Scientist: The target is a Fis family transcriptional regulator from Gammaproteobacteria: MKKTDKKIENAIRIALTEVCDLALDEVPGFKWITHFVNYDAFPGSLIVVCVFATKSDLASALSTHHDDFLRTLITNKLSAANIQCKDSQQYVRFDSEETWEVQRYRLH

The starting nanobody, numbered sequentially, is: QVQLVESGGGLVQPRGSLRLSCAASGFSVSRYPMSWYRQAPGKEREMVSTIYKVGGMTNYSDSVKGRFTISRDNAKNTVYLHMNSLKPEDTAVYYCNAQNAKDTPWGQGTQVTVSS

Co-folded model of the target and the binder:
């Protein structure tokens, strides 16, 4: 991993920690957030996954449009860290601990 | 005692405007995300808009985006829904409630009727 990749990884972790703290307070059923990235194809390879406790919690959050809030919050926090991603509809994903499979998010 | 009182509804012509108010007592509207919901006859209550605690962030259902604006006045302990470009399909009883708050009872709501 290059020195610049390490700096970017640290910036992502800090930004997403801030997202997580706010989301735990604002969004019912939210549990944790993680990311996947291939730095040889950054920023286009970045995937951010918001994970809910249950499928029911996820369905409820989507029906009350908390996904729009989370996409905006993530984009804003990454942008403040100078990480510009093109399309939050594509790079922000939603899952639950009941459906979690890490292989779904492996990069090519 | 926690109470939410909705007001400002009425009969309005299509493309008209209304401002709904949600006065809270027994808790601060600044402590929780606050939402507007609506319920048409024979339908389930659906979320219309939320205002979050962080940075004045908001969301809207697709059916009202660009036409409705949610806001909050912490000094008056009141949440508003400013509705523009009203359509007959906006006809419903409108309610407010707090997200993540325990035991927040529903108010009686305020009727909005858009003539066809």

All structures and binding effects here are computed, not measured.

The first variant is Y52F+N100H. The nanobody's Y52, in CDR2, rests against the target's E26, H66 and F69 and hydrogen-bonds to H66. Its N100, in CDR3, touches target P28 and hydrogen-bonds to the D25 backbone. Is it true that this pair would impair recognition?

Colleague: True, predicted recognition is severely impaired, and no reliable bound structure emerges. Phenylalanine lacks tyrosine's hydrogen-bonding hydroxyl and histidine adds a ring, but either change could be responsible.

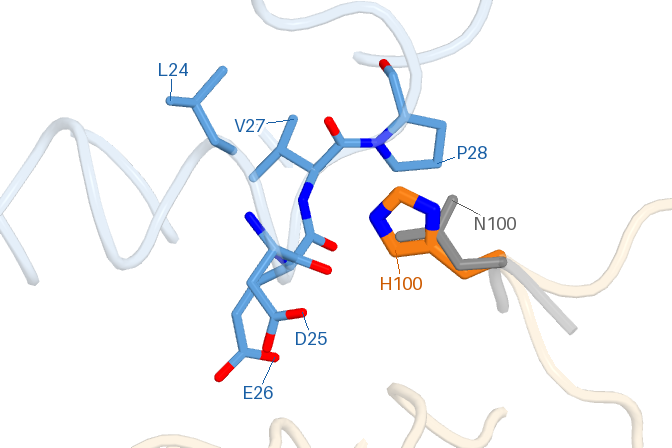
N100H beside target residues L24 to P28, with the old side chain gray, the new one orange and the target blue. Here and below, any dashes link polar atoms that lie close in one sampled model; a bond that most other predictions lack is treated as absent in the text.

Scientist: P33K+Y52Q changes that tyrosine along with P33 in CDR1, which lies against target E26. Does binding go down?

Colleague: Yes, predicted binding falls steeply, with no dependable placement. Lysine might seem suited to a glutamate, but the pair gives up both a rigid proline and an aromatic face.

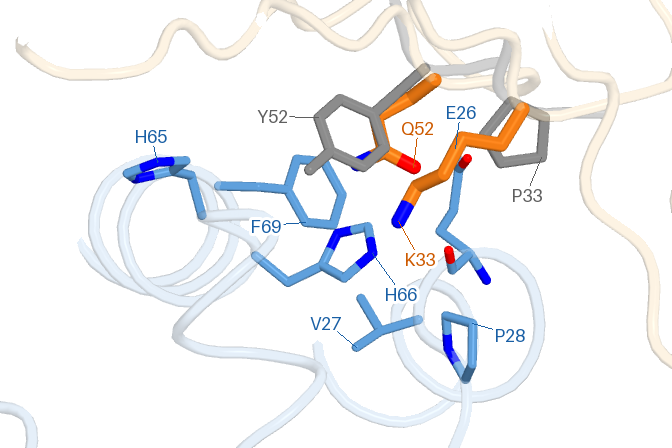
P33K+Y52Q overlaid on the earlier complex, near target E26, H66 and F69.

Scientist: In M57Y+N100I, the CDR2 methionine being replaced sits on the target's helical F69, T72 and L73, and N100 adjoins its D25 and P28. Is this a gain-of-binding variant?

Colleague: No, it is predicted to be about neutral. Y57 keeps those contacts and adds a hydrogen bond to target N76, while I100 makes no lasting contact. A gain may offset a loss, or neither may matter much. The starting design remains the incumbent.

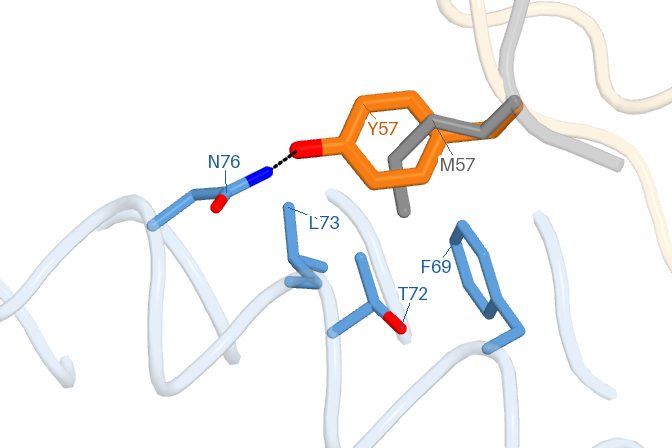
M57Y beside target F69, T72, L73 and N76.

Scientist: Y52P+N59G replaces the tyrosine and N59, a CDR2 residue that touches target H65 and hydrogen-bonds to the backbone of T64 and H65. True or false: it binds about as well as the incumbent?

Colleague: False; it is predicted to bind far worse, and its position is uncertain. Both hydrogen-bonding side chains disappear, and proline and glycine could also disturb the nanobody's backbone.

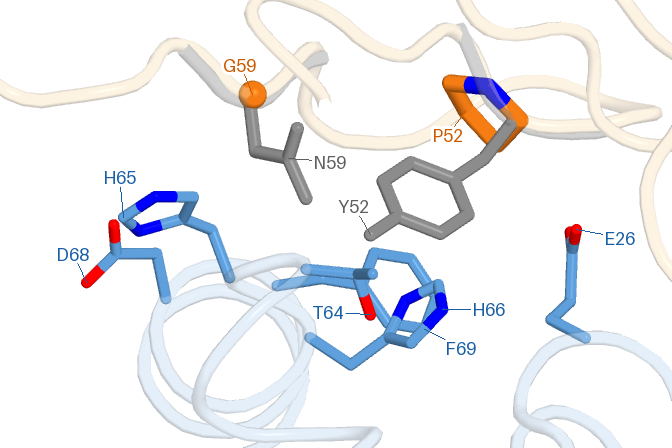
Y52P+N59G overlaid on the earlier complex, near target T64, H65, H66 and F69.

Scientist: Take P33H+K53Y. Both original residues touch target E26, and K53, in CDR2, also has a backbone hydrogen bond with E26 and a salt bridge to D25. Is binding increased, decreased or unchanged?

Colleague: Greatly decreased in the prediction, with no convincing complex. Tyrosine cannot keep the salt bridge, and histidine may crowd the proline's space; their effects can't be separated.

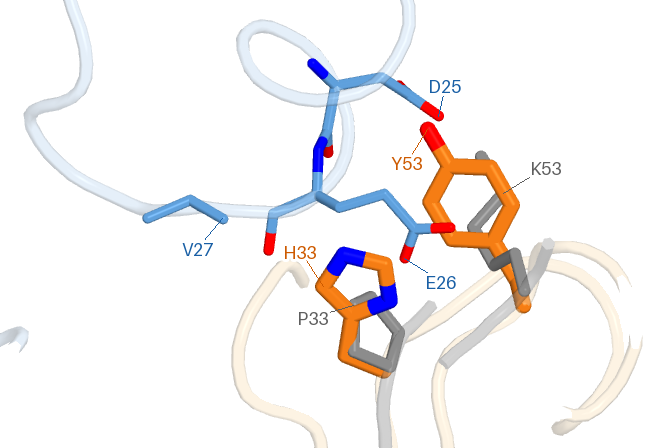
P33H+K53Y overlaid on the earlier complex, near target D25, E26 and V27.

Scientist: Q99L changes a CDR3 glutamine that only grazes target P28 and H66. Would it impair recognition?

Colleague: No, predicted recognition improves. L99 settles against P28, although the nanobody's V54 loses contact with target F69. A nonpolar side chain probably suits the proline ring better than an amide does. Q99L joins the incumbent.

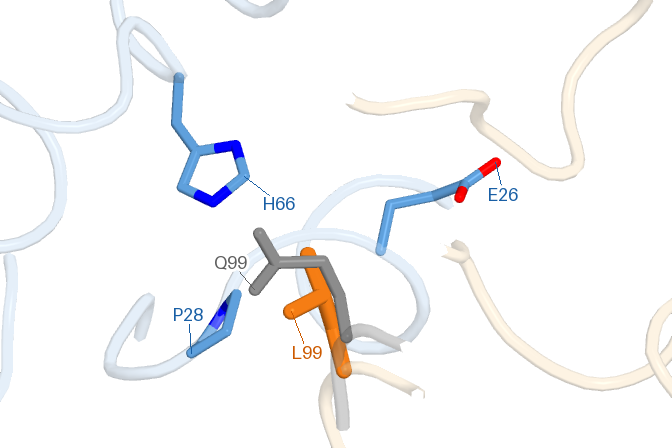
Q99L beside target E26, P28 and H66.

Scientist: N100Y, by itself, replaces the asparagine that meets target P28 and the D25 backbone. Does binding drop?

Colleague: Yes, sharply in the prediction, and the binding mode becomes unclear. Since the variant with isoleucine here held level, the lost hydrogen bond seems an incomplete explanation. A large, rigid ring may not fit against this stretch of target.

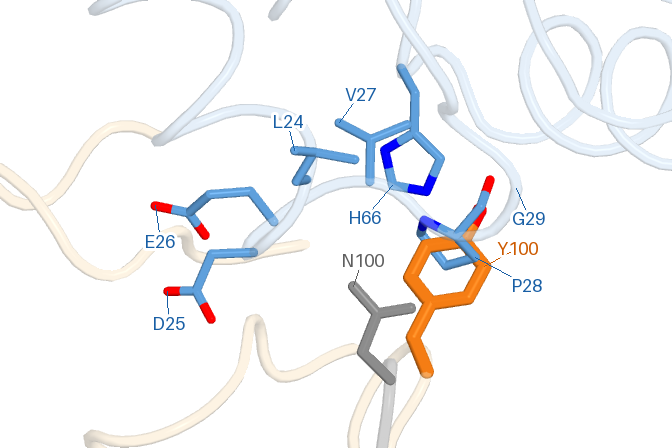
N100Y overlaid on the earlier complex, near target L24 to G29 and H66.

Scientist: P33L+N100R changes the proline on target E26 and the asparagine by D25 and P28. Does it gain binding?

Colleague: No, a large loss is predicted, with no trustworthy docking. Arginine might complement the acidic residues nearby, but any benefit is invisible in this pair.

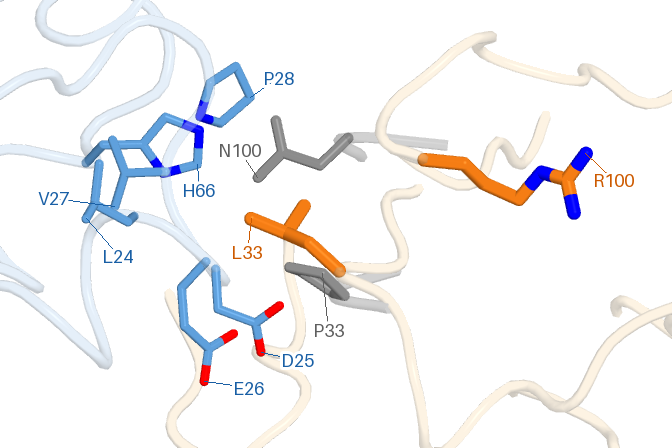
P33L+N100R overlaid on the earlier complex, near target D25, E26 and P28.

Scientist: G56N+N100M changes that same asparagine and a CDR2 glycine with no stable target contact. Do variant and incumbent bind about equally?

Colleague: No, the variant is predicted to bind better. M100 lies along target D25, E26, V27 and P28, while N56 makes no steady contact. The nanobody's V54 regains target F69, and its K53 stops packing against D25. Flexible, unbranched methionine plausibly follows this surface better than isoleucine or a ring, though N56 could help indirectly. Both changes are carried forward.

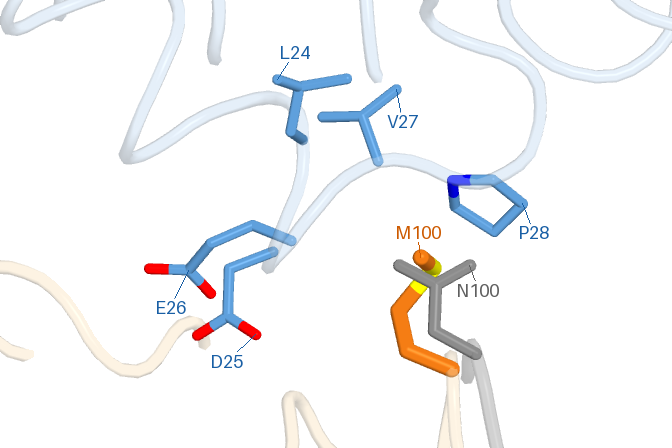
N100M beside target residues L24 to P28.

Scientist: How would you classify P33L alone, replacing the proline against target E26: increased, decreased or unchanged binding?

Colleague: Heavily decreased, by prediction, with no well-defined complex. Proline's compact shape or its restraint on CDR1 probably matters, which would also fit the lysine and histidine variants. This change may have been enough to sink P33L+N100R.

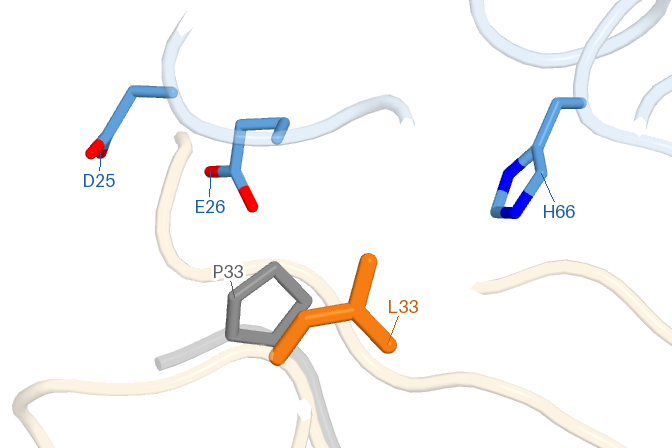
P33L beside target D25, E26 and H66.

Scientist: Y52R+L99I replaces the tyrosine on target E26, H66 and F69, and the leucine on P28. Is it true that recognition would suffer?

Colleague: True, it is predicted to suffer badly, and the nanobody finds no reliable seat. Isoleucine is the milder swap, so I suspect the lost aromatic ring, but neither change is isolated.

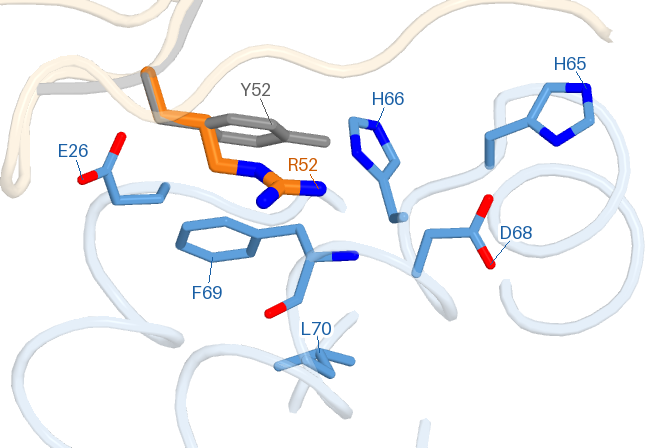
Y52R overlaid on the earlier complex, near target E26, H65, H66 and F69.

Scientist: Y52N+V54M changes the tyrosine and V54, a CDR2 residue that touches target L22 and F69 and has a backbone hydrogen bond with E26. Does binding go down?

Colleague: Yes, far down in the prediction, leaving the arrangement unresolved. Asparagine is much smaller than tyrosine and methionine longer than valine, so the fit around target F69 may be spoiled from either side.

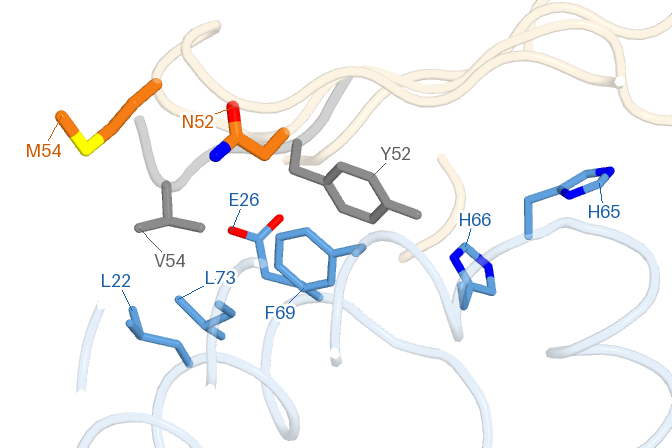
Y52N+V54M overlaid on the earlier complex, near target L22, E26, H66 and F69.

Scientist: L99V+A101K changes the leucine on target P28 and a CDR3 alanine with no consistent contact. Should it count as gaining binding?

Colleague: Yes, a gain is predicted. V99 still rests on P28, and K101 has no steady partner, so the contacts don't explain it. Valine might fit more neatly, or lysine might favor the acidic patch from a distance. Both enter the incumbent.

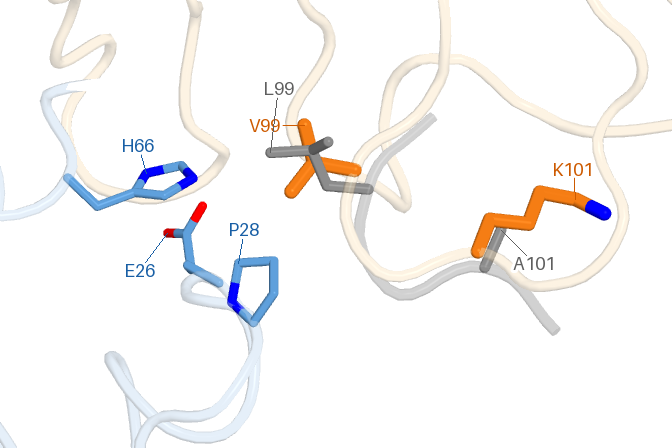
L99V+A101K with target E26, P28 and H66.

Scientist: Y52N+N59Q replaces the tyrosine on target H66 and the asparagine that now touches H65 and hydrogen-bonds to its backbone. True or false: binding is about equal?

Colleague: False; predicted binding is much weaker, with no credible bound structure. Glutamine's extra length could misplace the amide, but Y52N also appeared in an earlier large loss and might suffice.

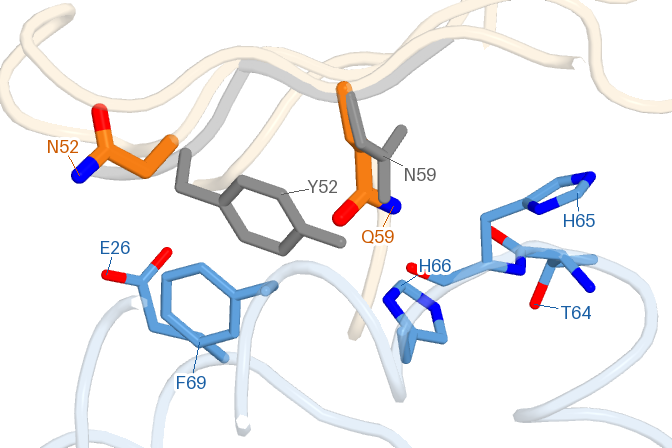
Y52N+N59Q overlaid on the earlier complex, near target E26, H65, H66 and F69.

Scientist: V54L+V99K replaces the valine on target L22 and F69, and the valine on P28. Is binding increased, decreased or unchanged?

Colleague: Strongly decreased in the prediction, and the placement is doubtful. Leucine may be too large at 54, as methionine may have been, or charged lysine may be a poor partner for the proline ring.

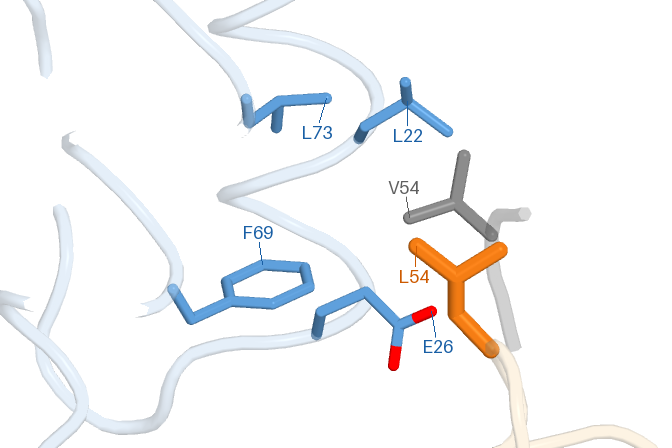
V54L beside target L22, E26, F69 and L73.

Scientist: Y52F+N59S changes the residues that hydrogen-bond to target H66 and the H65 backbone. Would that impair recognition?

Colleague: Yes, predicted recognition is greatly impaired, with no secure binding mode. The ring survives at 52, but its hydroxyl is gone, and serine may be too short to reach H65. That suggests at least one of these polar contacts matters.

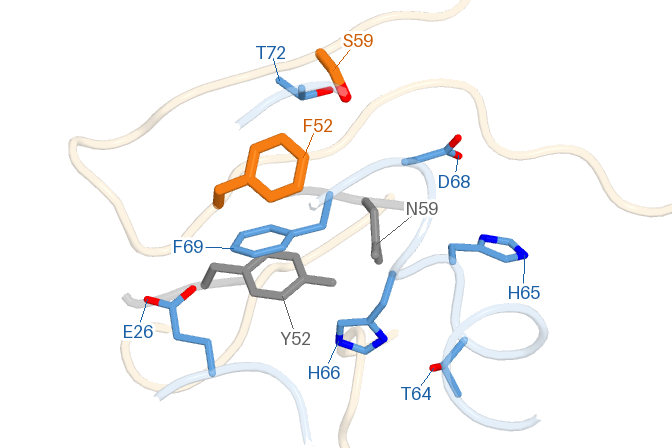
Y52F+N59S with target E26, H65, H66 and F69.

Scientist: P33K+N59Y replaces the proline on target E26 and the asparagine on H65. Does binding fall?

Colleague: Yes, a steep fall is predicted, again without a dependable complex. Losing the proline may be enough, given P33L, so this says little about tyrosine at 59.

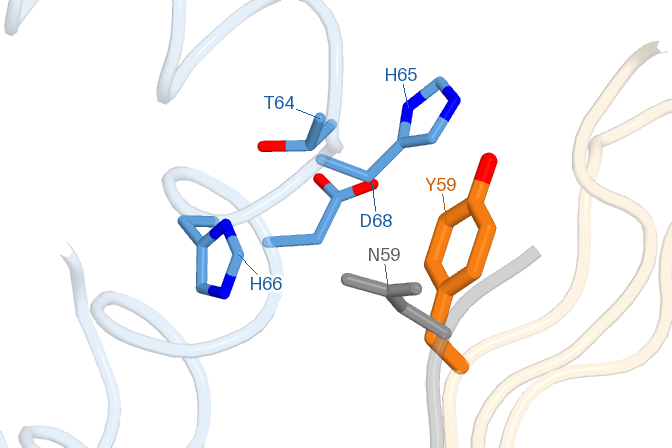
N59Y beside target T64, H65, H66 and D68.

Scientist: Which design is best overall?

Colleague: The one carrying G56N+Q99V+N100M+A101K. It is predicted to bind far better than the start, with a confidently modelled interface: QVQLVESGGGLVQPRGSLRLSCAASGFSVSRYPMSWYRQAPGKEREMVSTIYKVGNMTNYSDSVKGRFTISRDNAKNTVYLHMNSLKPEDTAVYYCNAVMKKDTPWGQGTQVTVSS

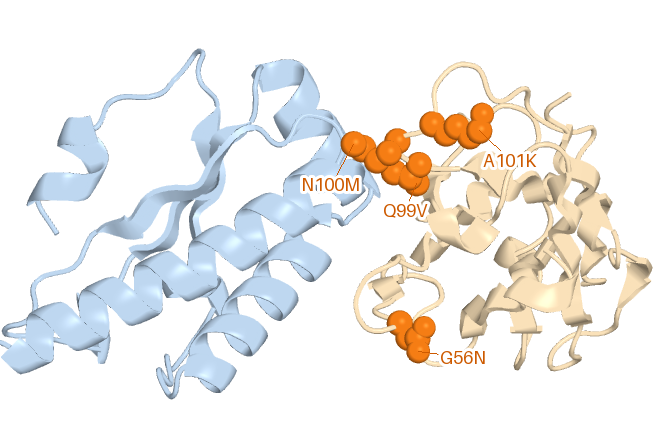
The whole final complex, with the target pale blue, the nanobody pale orange and the changed side chains as orange spheres.

Scientist: What does this target want from a binder?

Colleague: The predictions favor nonpolar CDR3 side chains against the target's D25 to P28 stretch: valine or leucine at 99 and flexible methionine at 100. N56 and K101 accompany predicted gains, but have no demonstrated role of their own.

They also favor keeping the rest of the interface. The nanobody's compact P33 sits on target E26, and its positive K53 pairs with D25. Y52 supplies a ring against E26, H66 and F69 and a hydrogen bond to H66, while N59 offers a short amide to the H65 backbone. Small, nonpolar V54 meets target L22 and F69, and framework M47 covers T64 and H65. Position 57 appears to accept methionine or tyrosine over target F69, T72 and L73.

The clearest things to avoid are leucine at 33 and tyrosine at 100, each highly damaging alone in the predictions. Every variant replacing P33, Y52, K53, V54 or N59 is predicted to bind far worse, although the last four were changed only in pairs, so their individual importance remains an inference.